Substitutions in a nanobody against an outer membrane beta-barrel protein

The target was an outer membrane beta-barrel protein from Lewinellaceae: MYTLRNLFFLLLFAGFSSTAAAQLSVGGGIAYGFEAEEIGINVRGVYAFNETIAAQAGFIYYLVEDGLTLNEINLNGNYVFVDSGAGTKVYALAGLNFTTVGVDLGQFGSASTTETGLNVGAGAKFGLGGSASLFGEVRYVISDFDGLVAGVGVLFDL

The starting nanobody, numbered sequentially along its chain, was: QVQLVESGGGLVQAGGSLRLSCAASGYISGMNSMGWFRQAPGKEREGVAAMVTFIGIALYADSVKGRFTISRDKGKNTVYLQMDSLKPEDTATYYCAAARVRLDEDSYGHWGQGTQVTVSS

Modelled complex:
Amino acid sequence: MYTLRNLFFLLLFAGFSSTAAAQLSVGGGIAYGFEAEEIGINVRGVYAFNETIAAQAGFIYYLVEDGLTLNEINLNGNYVFVDSGAGTKVYALAGLNFTTVGVDLGQFGSASTTETGLNVGAGAKFGLGGSASLFGEVRYVISDFDGLVAGVGVLFDL
Amino acid sequence: QVQLVESGGGLVQAGGSLRLSCAASGYISGMNSMGWFRQAPGKEREGVAAMVTFIGIALYADSVKGRFTISRDKGKNTVYLQMDSLKPEDTATYYCAAARVRLDEDSYGHWGQGTQVTVSS
Repeated sequence: MYTLRNLFFLLLFAGFSSTAAAQLSVGGGIAYGFEAEEIGINVRGVYAFNETIAAQAGFIYYLVEDGLTLNEINLNGNYVFVDSGAGTKVYALAGLNFTTVGVDLGQFGSASTTETGLNVGAGAKFGLGGSASLFGEVRYVISDFDGLVAGVGVLFDL
Repeated sequence: QVQLVESGGGLVQAGGSLRLSCAASGYISGMNSMGWFRQAPGKEREGVAAMVTFIGIALYADSVKGRFTISRDKGKNTVYLQMDSLKPEDTATYYCAAARVRLDEDSYGHWGQGTQVTVSS
């Protein structure tokens, strides 16, 4: 029993690691939060399960004024509904948003909170003829701080 | 081009309650803070309570914690200050303020005309 359970987990881990190395892209770019009216730096990883379905995880650090912090963690699934076969894909996305806001209100003190929300959106990926691709993405965050976020950047296949 | 209108001030005996309201008209950024400041004659203006309106975080000066509550009306740029257990020391002109991002008192961009609160012994 113990040995079989451990073997099962080792096989799952080995399979995931091998697949991740073959199907993983990493990259980043610039994001714009329309409600925040701020530009952010995005880094992300994209794991393709197949040519239609991928998962992405990303982090945005917004370039905000002193006394304010604004960051996002995004965990999304992508569904490709247009695939030209020449490296151009258009996809829908949905997932989870975790937005952390920190404020310093001077004599009132400081506070920080993380809001949980849902992402719904779409994007496009455009191949550059090698391991690099451009991406453009627009999503709406459904939360107490809802709004539109756009991003552009580059992905590199690993 | 933002206007703030305070209301709800008045005269009340010590231990009593008042509720102030502040409505903003015109454009304010979706990421805004609204708050209350007060100034008694001969004293410097001091912060009372502030609300980061887009996420609902409320912060208070130590002198009013547990007695005052700031709240918001979702979907409107309106905040309220519920003042309970009022003391004569709370007597002041109360000002509403709003700003996009609050780094300190000097970063508030818009101020109301003020409403008088008088707490008698």

All structures and binding outcomes here came from computation, not experiment.

The first mutant changed isoleucine 55 to glycine and leucine 59 to valine in CDR2, and arginine 100 to lysine in CDR3. Predicted binding weakened relative to the starting design, which remained the working design. Gly55 lost packing against target Val101 and Thr113, while Val59 kept target Leu105 and Phe108 but lost Ser110 and Ala111. Lys100 rested against target Glu65, giving up arginine's salt bridge to Glu38 and hydrogen bond to the Ala36 backbone. Any of these losses could have mattered.

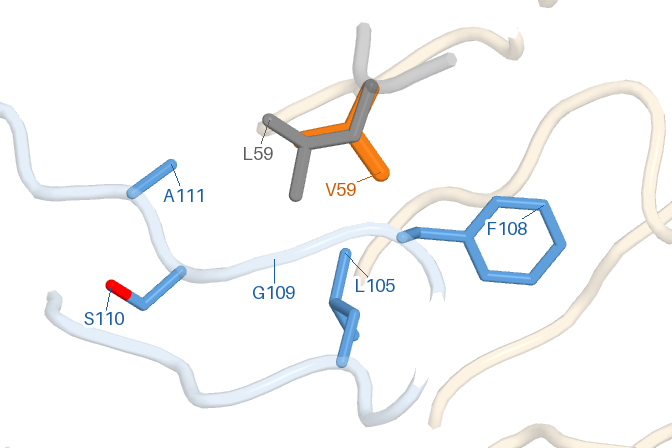
Leucine 59 to valine near target Leu105, Phe108 and Ala111, with the old side chain gray, the new one orange and target residues blue. Here and below, any dashes link polar atoms that lie close in one sampled model; some don't hold up in repeat predictions, and the text doesn't count them.

Serine 29 to glycine in CDR1, with arginine 100 to glutamine and leucine 103 to isoleucine in CDR3, gave a likely poorer binder. Ile103 gained packing against target Leu105, but neither Gly29 nor Gln100 held a steady contact. Neutral glutamine could not replace the salt bridge to target Glu38, a plausible cost.

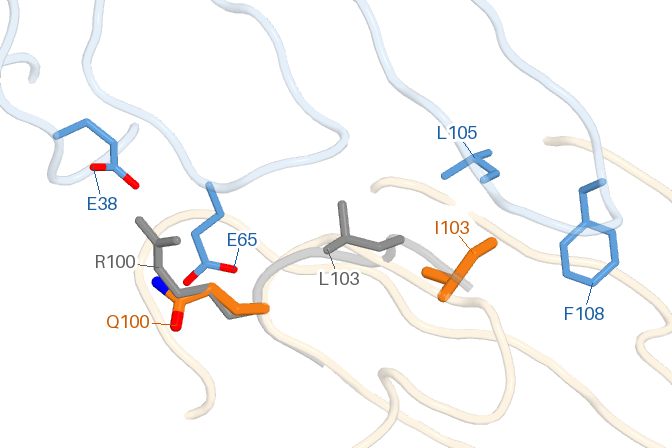
Leucine 103 to isoleucine and arginine 100 to glutamine near target Glu38, Glu65, Leu105 and Phe108, with the old binder laid onto the new pose.

Were the binder to take on methionine 31 to glycine, isoleucine 55 to phenylalanine and isoleucine 57 to glutamine, the predicted result would be a large loss of binding. No reliable pose emerged. In the working design, Met31 of CDR1 lay against target Ala36, Leu68, Leu70 and Phe145, and Ile57 of CDR2 against target Ala111 and Thr113. Removing one hydrophobic side chain and making another polar may have undermined that packing.

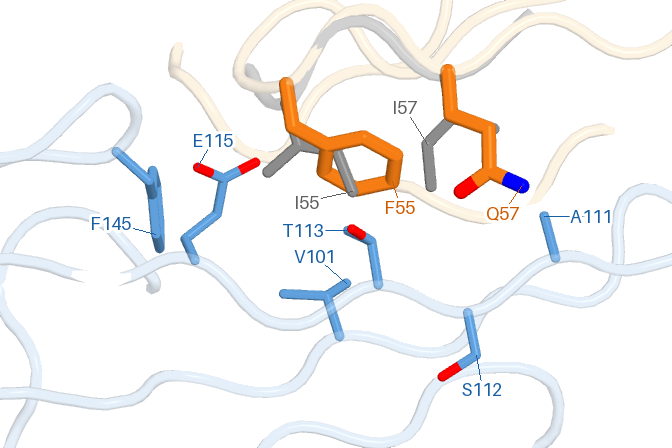
Isoleucine 55 to phenylalanine and isoleucine 57 to glutamine, laid onto the earlier pose near target Val101, Ala111 and Thr113.

Given glycine 30 to valine, isoleucine 57 to alanine and arginine 102 to tyrosine, one in each CDR, modelled binding dropped steeply. The complex could not be modelled with confidence. Gly30 and Arg102 had only grazed the target, making the shortened side chain at 57 a reasonable but unproven suspect.

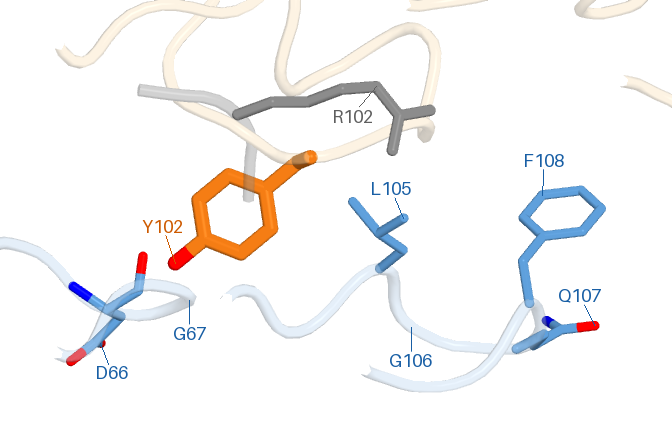
Arginine 102 to tyrosine near target Gly67, Leu105 and Gly106.

When introduced together, serine 29 to arginine, phenylalanine 54 to valine and aspartate 104 to methionine impaired predicted binding. The pose was again uncertain. Of the original residues, only Phe54 in CDR2 had packed substantially, against target Val101 and Phe145, and valine may have been too small to replace its ring.

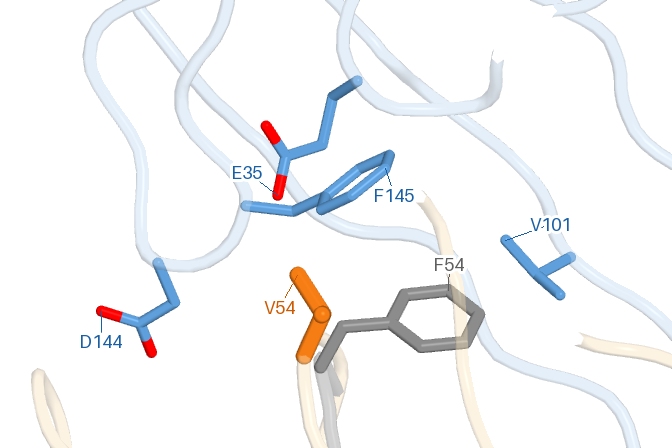
Phenylalanine 54 to valine near target Val101 and Phe145.

With isoleucine 55 to alanine, glycine 56 to proline and glutamate 105 to proline, predicted binding was essentially unchanged, and the working design was kept. Ala55 retained target Val101 but lost Thr113. The prolines, at previously unengaged positions, met target Glu115 from CDR2 and Gln107 from CDR3. These gains may have been offset in CDR1, where Tyr27 lost its hydrogen bond to target Glu37 and Met31 lost some packing.

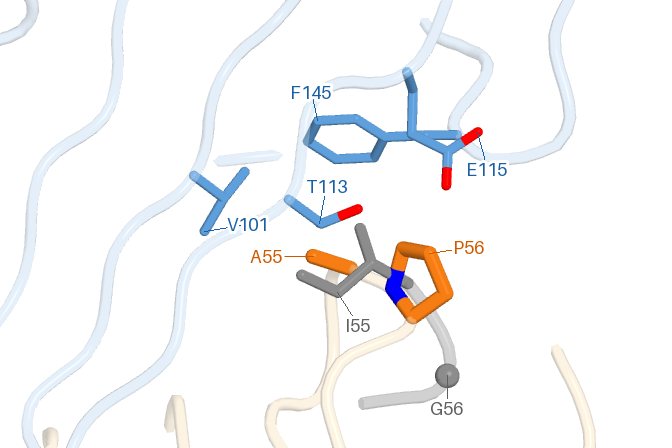
Isoleucine 55 to alanine and glycine 56 to proline near target Val101, Thr113 and Glu115.

Methionine 31 to tyrosine, alanine 50 to isoleucine and arginine 100 to tryptophan gave a likely much poorer binder. No dependable pose was found. All three added bulk at existing contacts, including that of Ala50 in CDR2 with target Phe108. Crowding or the loss of arginine's charge could have been responsible.

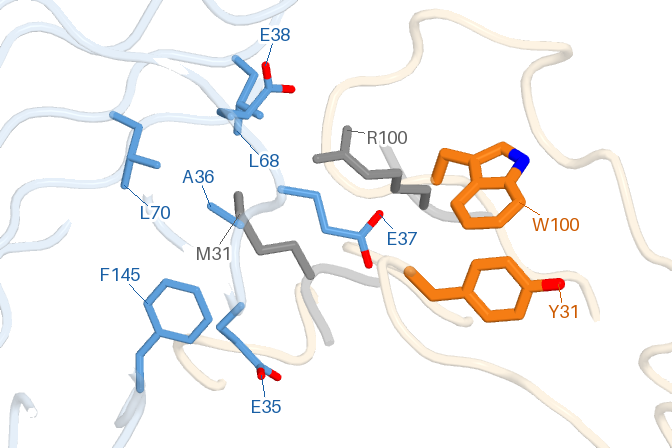
Methionine 31 to tyrosine and arginine 100 to tryptophan, laid onto the earlier pose near target Ala36, Glu38, Leu68 and Phe145.

Glycine 56 to proline alone was predicted to bring a loss of binding. Pro56 reached target Phe145, but Tyr27 again lost target Glu37, and Met31 lost target Ala36 and Leu68. Proline restricts the backbone, and stiffening CDR2 may have shifted how CDR1 sat.

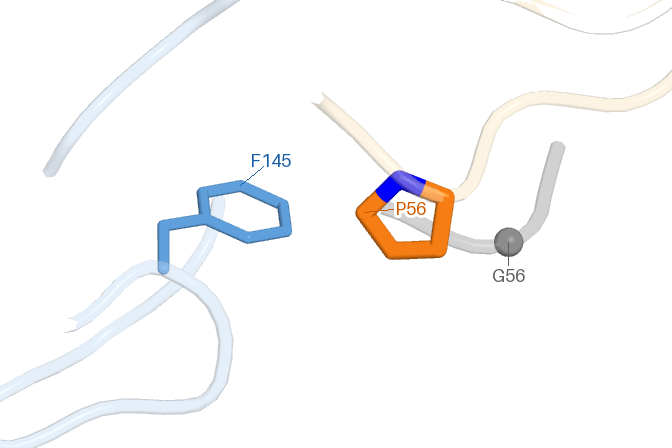
Glycine 56 to proline beside target Phe145.

Given only arginine 100 to lysine, computed binding dropped. Lys100 kept the positive charge but merely brushed target Glu38, and neither the salt bridge nor the bond to the target Ala36 backbone survived. Met31, Val52 and Ile57 also lost some packing. Arginine's broad guanidinium group apparently served both partners better than a single amine could.

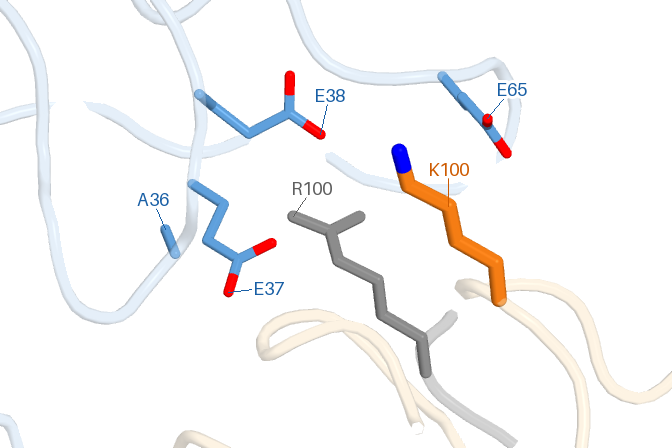
Arginine 100 to lysine near target Ala36, Glu38 and Glu65.

Introducing phenylalanine 54 to tyrosine, isoleucine 57 to phenylalanine and leucine 103 to methionine impaired modelled binding. With no trustworthy pose, the cause stayed open. An added hydroxyl at 54 or a ring at 57 may have fitted poorly against the target strands bearing Val101 and Thr113.

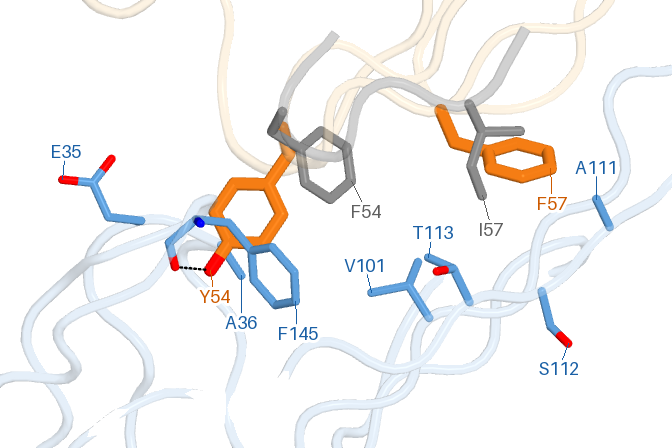
Phenylalanine 54 to tyrosine and isoleucine 57 to phenylalanine near target Val101, Thr113 and Phe145.

With asparagine 32 to lysine in CDR1, predicted binding improved, and this mutant became the working design. Asn32 had made no steady contact. Lys32 formed salt bridges with target Glu38 and Glu65 and a hydrogen bond to the target Ala36 backbone. Its long, positive side chain evidently suited this acidic patch. Ser29 also bonded to target Glu37 and Phe54 gained target Glu35 and Ala36, although Met31 lost much of its packing.

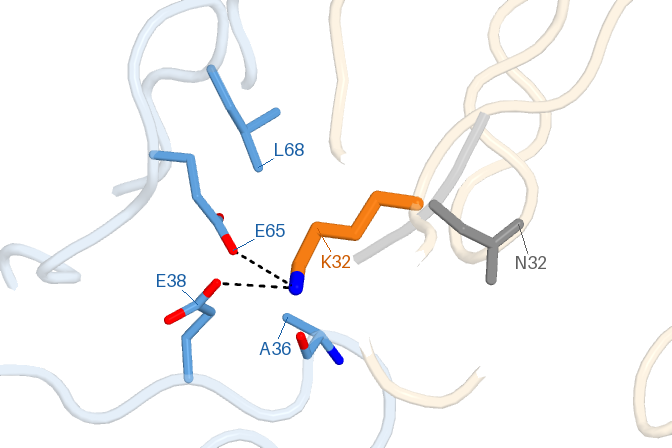
Asparagine 32 to lysine near target Ala36, Glu38 and Glu65, with the old binder laid onto the new pose.

Adding glycine 56 to proline, arginine 100 to lysine and, also in CDR3, glycine 109 to leucine gave a likely better binder, and all three were carried forward. Pro56 packed against target Phe145, and Ile55 gained target Glu115. Position 100 gave up a salt bridge, by now with target Glu65, and neither Lys100 nor Leu109 had a steady contact. The first two substitutions had each lowered predicted binding in the starting design. Lys32 may have made arginine dispensable, but no single substitution could be credited.

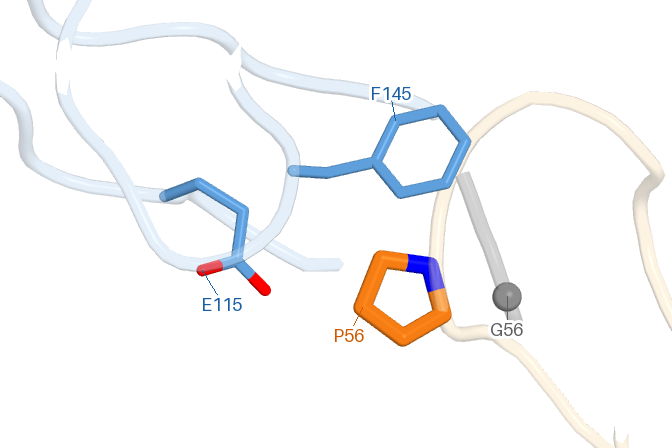
Glycine 56 to proline near target Glu115 and Phe145.

Were the binder to take on glutamate 105 to valine, essentially no change in binding would be expected, and the substitution was not kept. Glu105 had no steady partner, and Val105 only skimmed target Gln107, while binder Val101 lost target Leu68. This CDR3 position appeared peripheral.

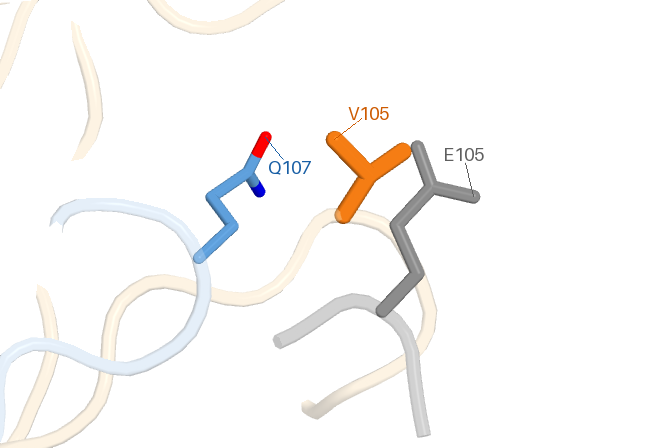
Glutamate 105 to valine beside target Gln107.

Given valine 52 to threonine, isoleucine 57 to valine and leucine 59 to tyrosine, all in CDR2, predicted binding fell sharply. Thr52 still met target Val103, but Val57 lost isoleucine's packing against target Val101, Val103 and Thr113. Tyr59 kept target Leu105 and Phe108 and bonded to the Ala111 backbone, yet lost Gly109 and Ser110. Framework Gly47 also lost its backbone hydrogen bond to target Gln107. New polar bonding apparently could not repay these losses.

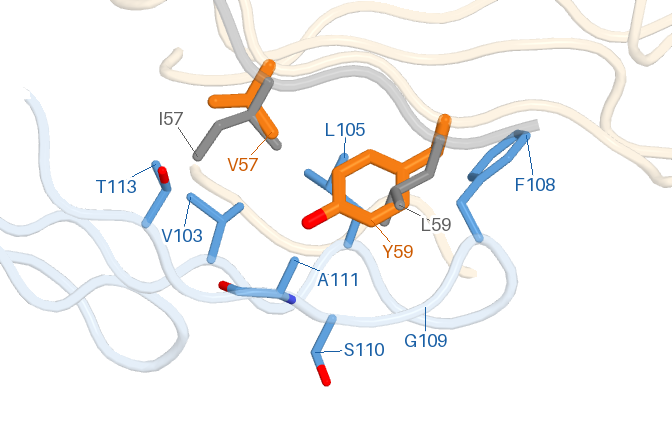
Leucine 59 to tyrosine and isoleucine 57 to valine near target Val103, Leu105, Phe108, Ala111 and Thr113.

When introduced alone, isoleucine 55 to alanine improved computed binding and was retained in the working design. Ala55 kept target Val101 but gave up Glu115 and Phe145, while neighboring Phe54 gained target Val101. The smaller side chain may have let that ring settle, though the contacts did not fully explain the gain.

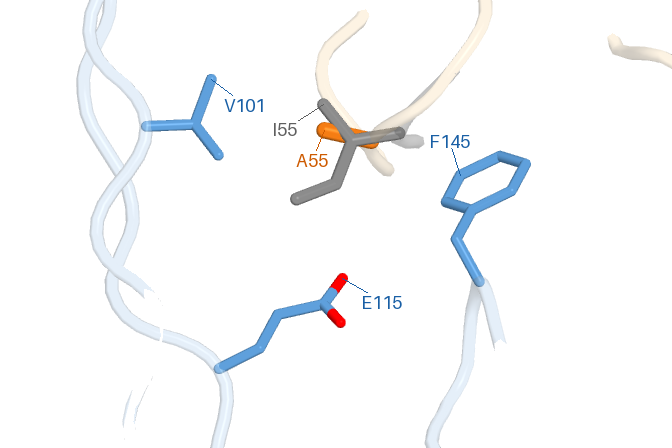
Isoleucine 55 to alanine near target Val101, Glu115 and Phe145.

With lysine 32 to serine, predicted binding weakened greatly relative to the working design. Ser32 only grazed target Leu68, losing the salt bridge to target Glu38 and the bond to the Ala36 backbone. Framework Lys74 also lost its salt bridge to target Glu35. Like the original asparagine, serine seemed to lack the reach and charge this site favored.

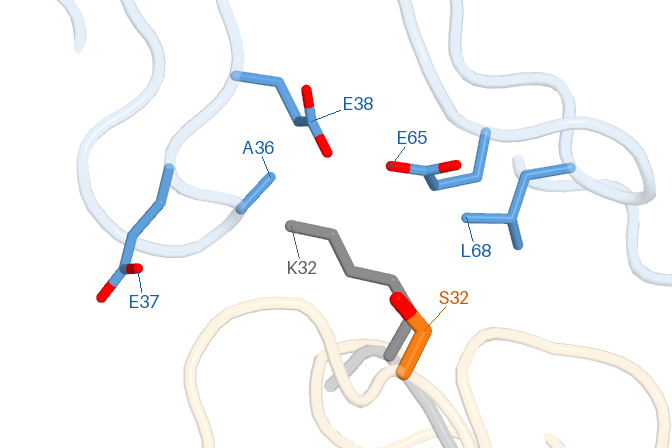
Lysine 32 to serine near target Ala36, Glu38 and Leu68.

The best design carried Lys32, Ala55, Pro56, Lys100 and Leu109. It had a confidently modelled interface and was predicted to bind far better than the start.

Its sequence was: QVQLVESGGGLVQAGGSLRLSCAASGYISGMKSMGWFRQAPGKEREGVAAMVTFAPIALYADSVKGRFTISRDKGKNTVYLQMDSLKPEDTATYYCAAAKVRLDEDSYLHWGQGTQVTVSS

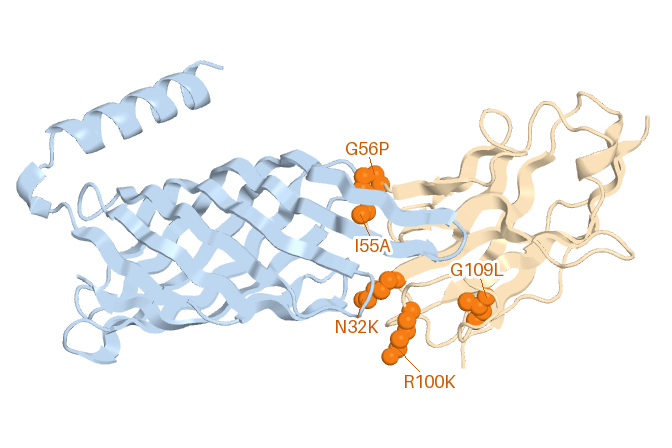
The final complex, with the target pale blue, the binder pale orange and side chains differing from the start as orange spheres.

The predictions favored positive charge facing the target's acidic residues. The best-supported choice was lysine at binder position 32, reaching target Glu38 and the Ala36 backbone. Framework Arg72 and Lys74 also paired with target Glu35, and Lys74 with target Asp146.

They also favored hydrophobic packing from CDR2: Phe54 against target Leu68, Leu70 and Val101, Ile57 against target Val101, Val103 and Thr113, and Leu59 against target Leu105 and Phe108. Binder Phe37 and Ala50 further enclosed that Phe108. Every mutant altering 54, 57 or 59 fared worse, although each carried other substitutions too. Alanine was preferred to isoleucine at 55 once Lys32 and Pro56 were present. The changes to avoid were a short, neutral residue at 32, reshaping the side chains at 54, 57 and 59, and introducing Pro56 or replacing Arg100 without Lys32 in place.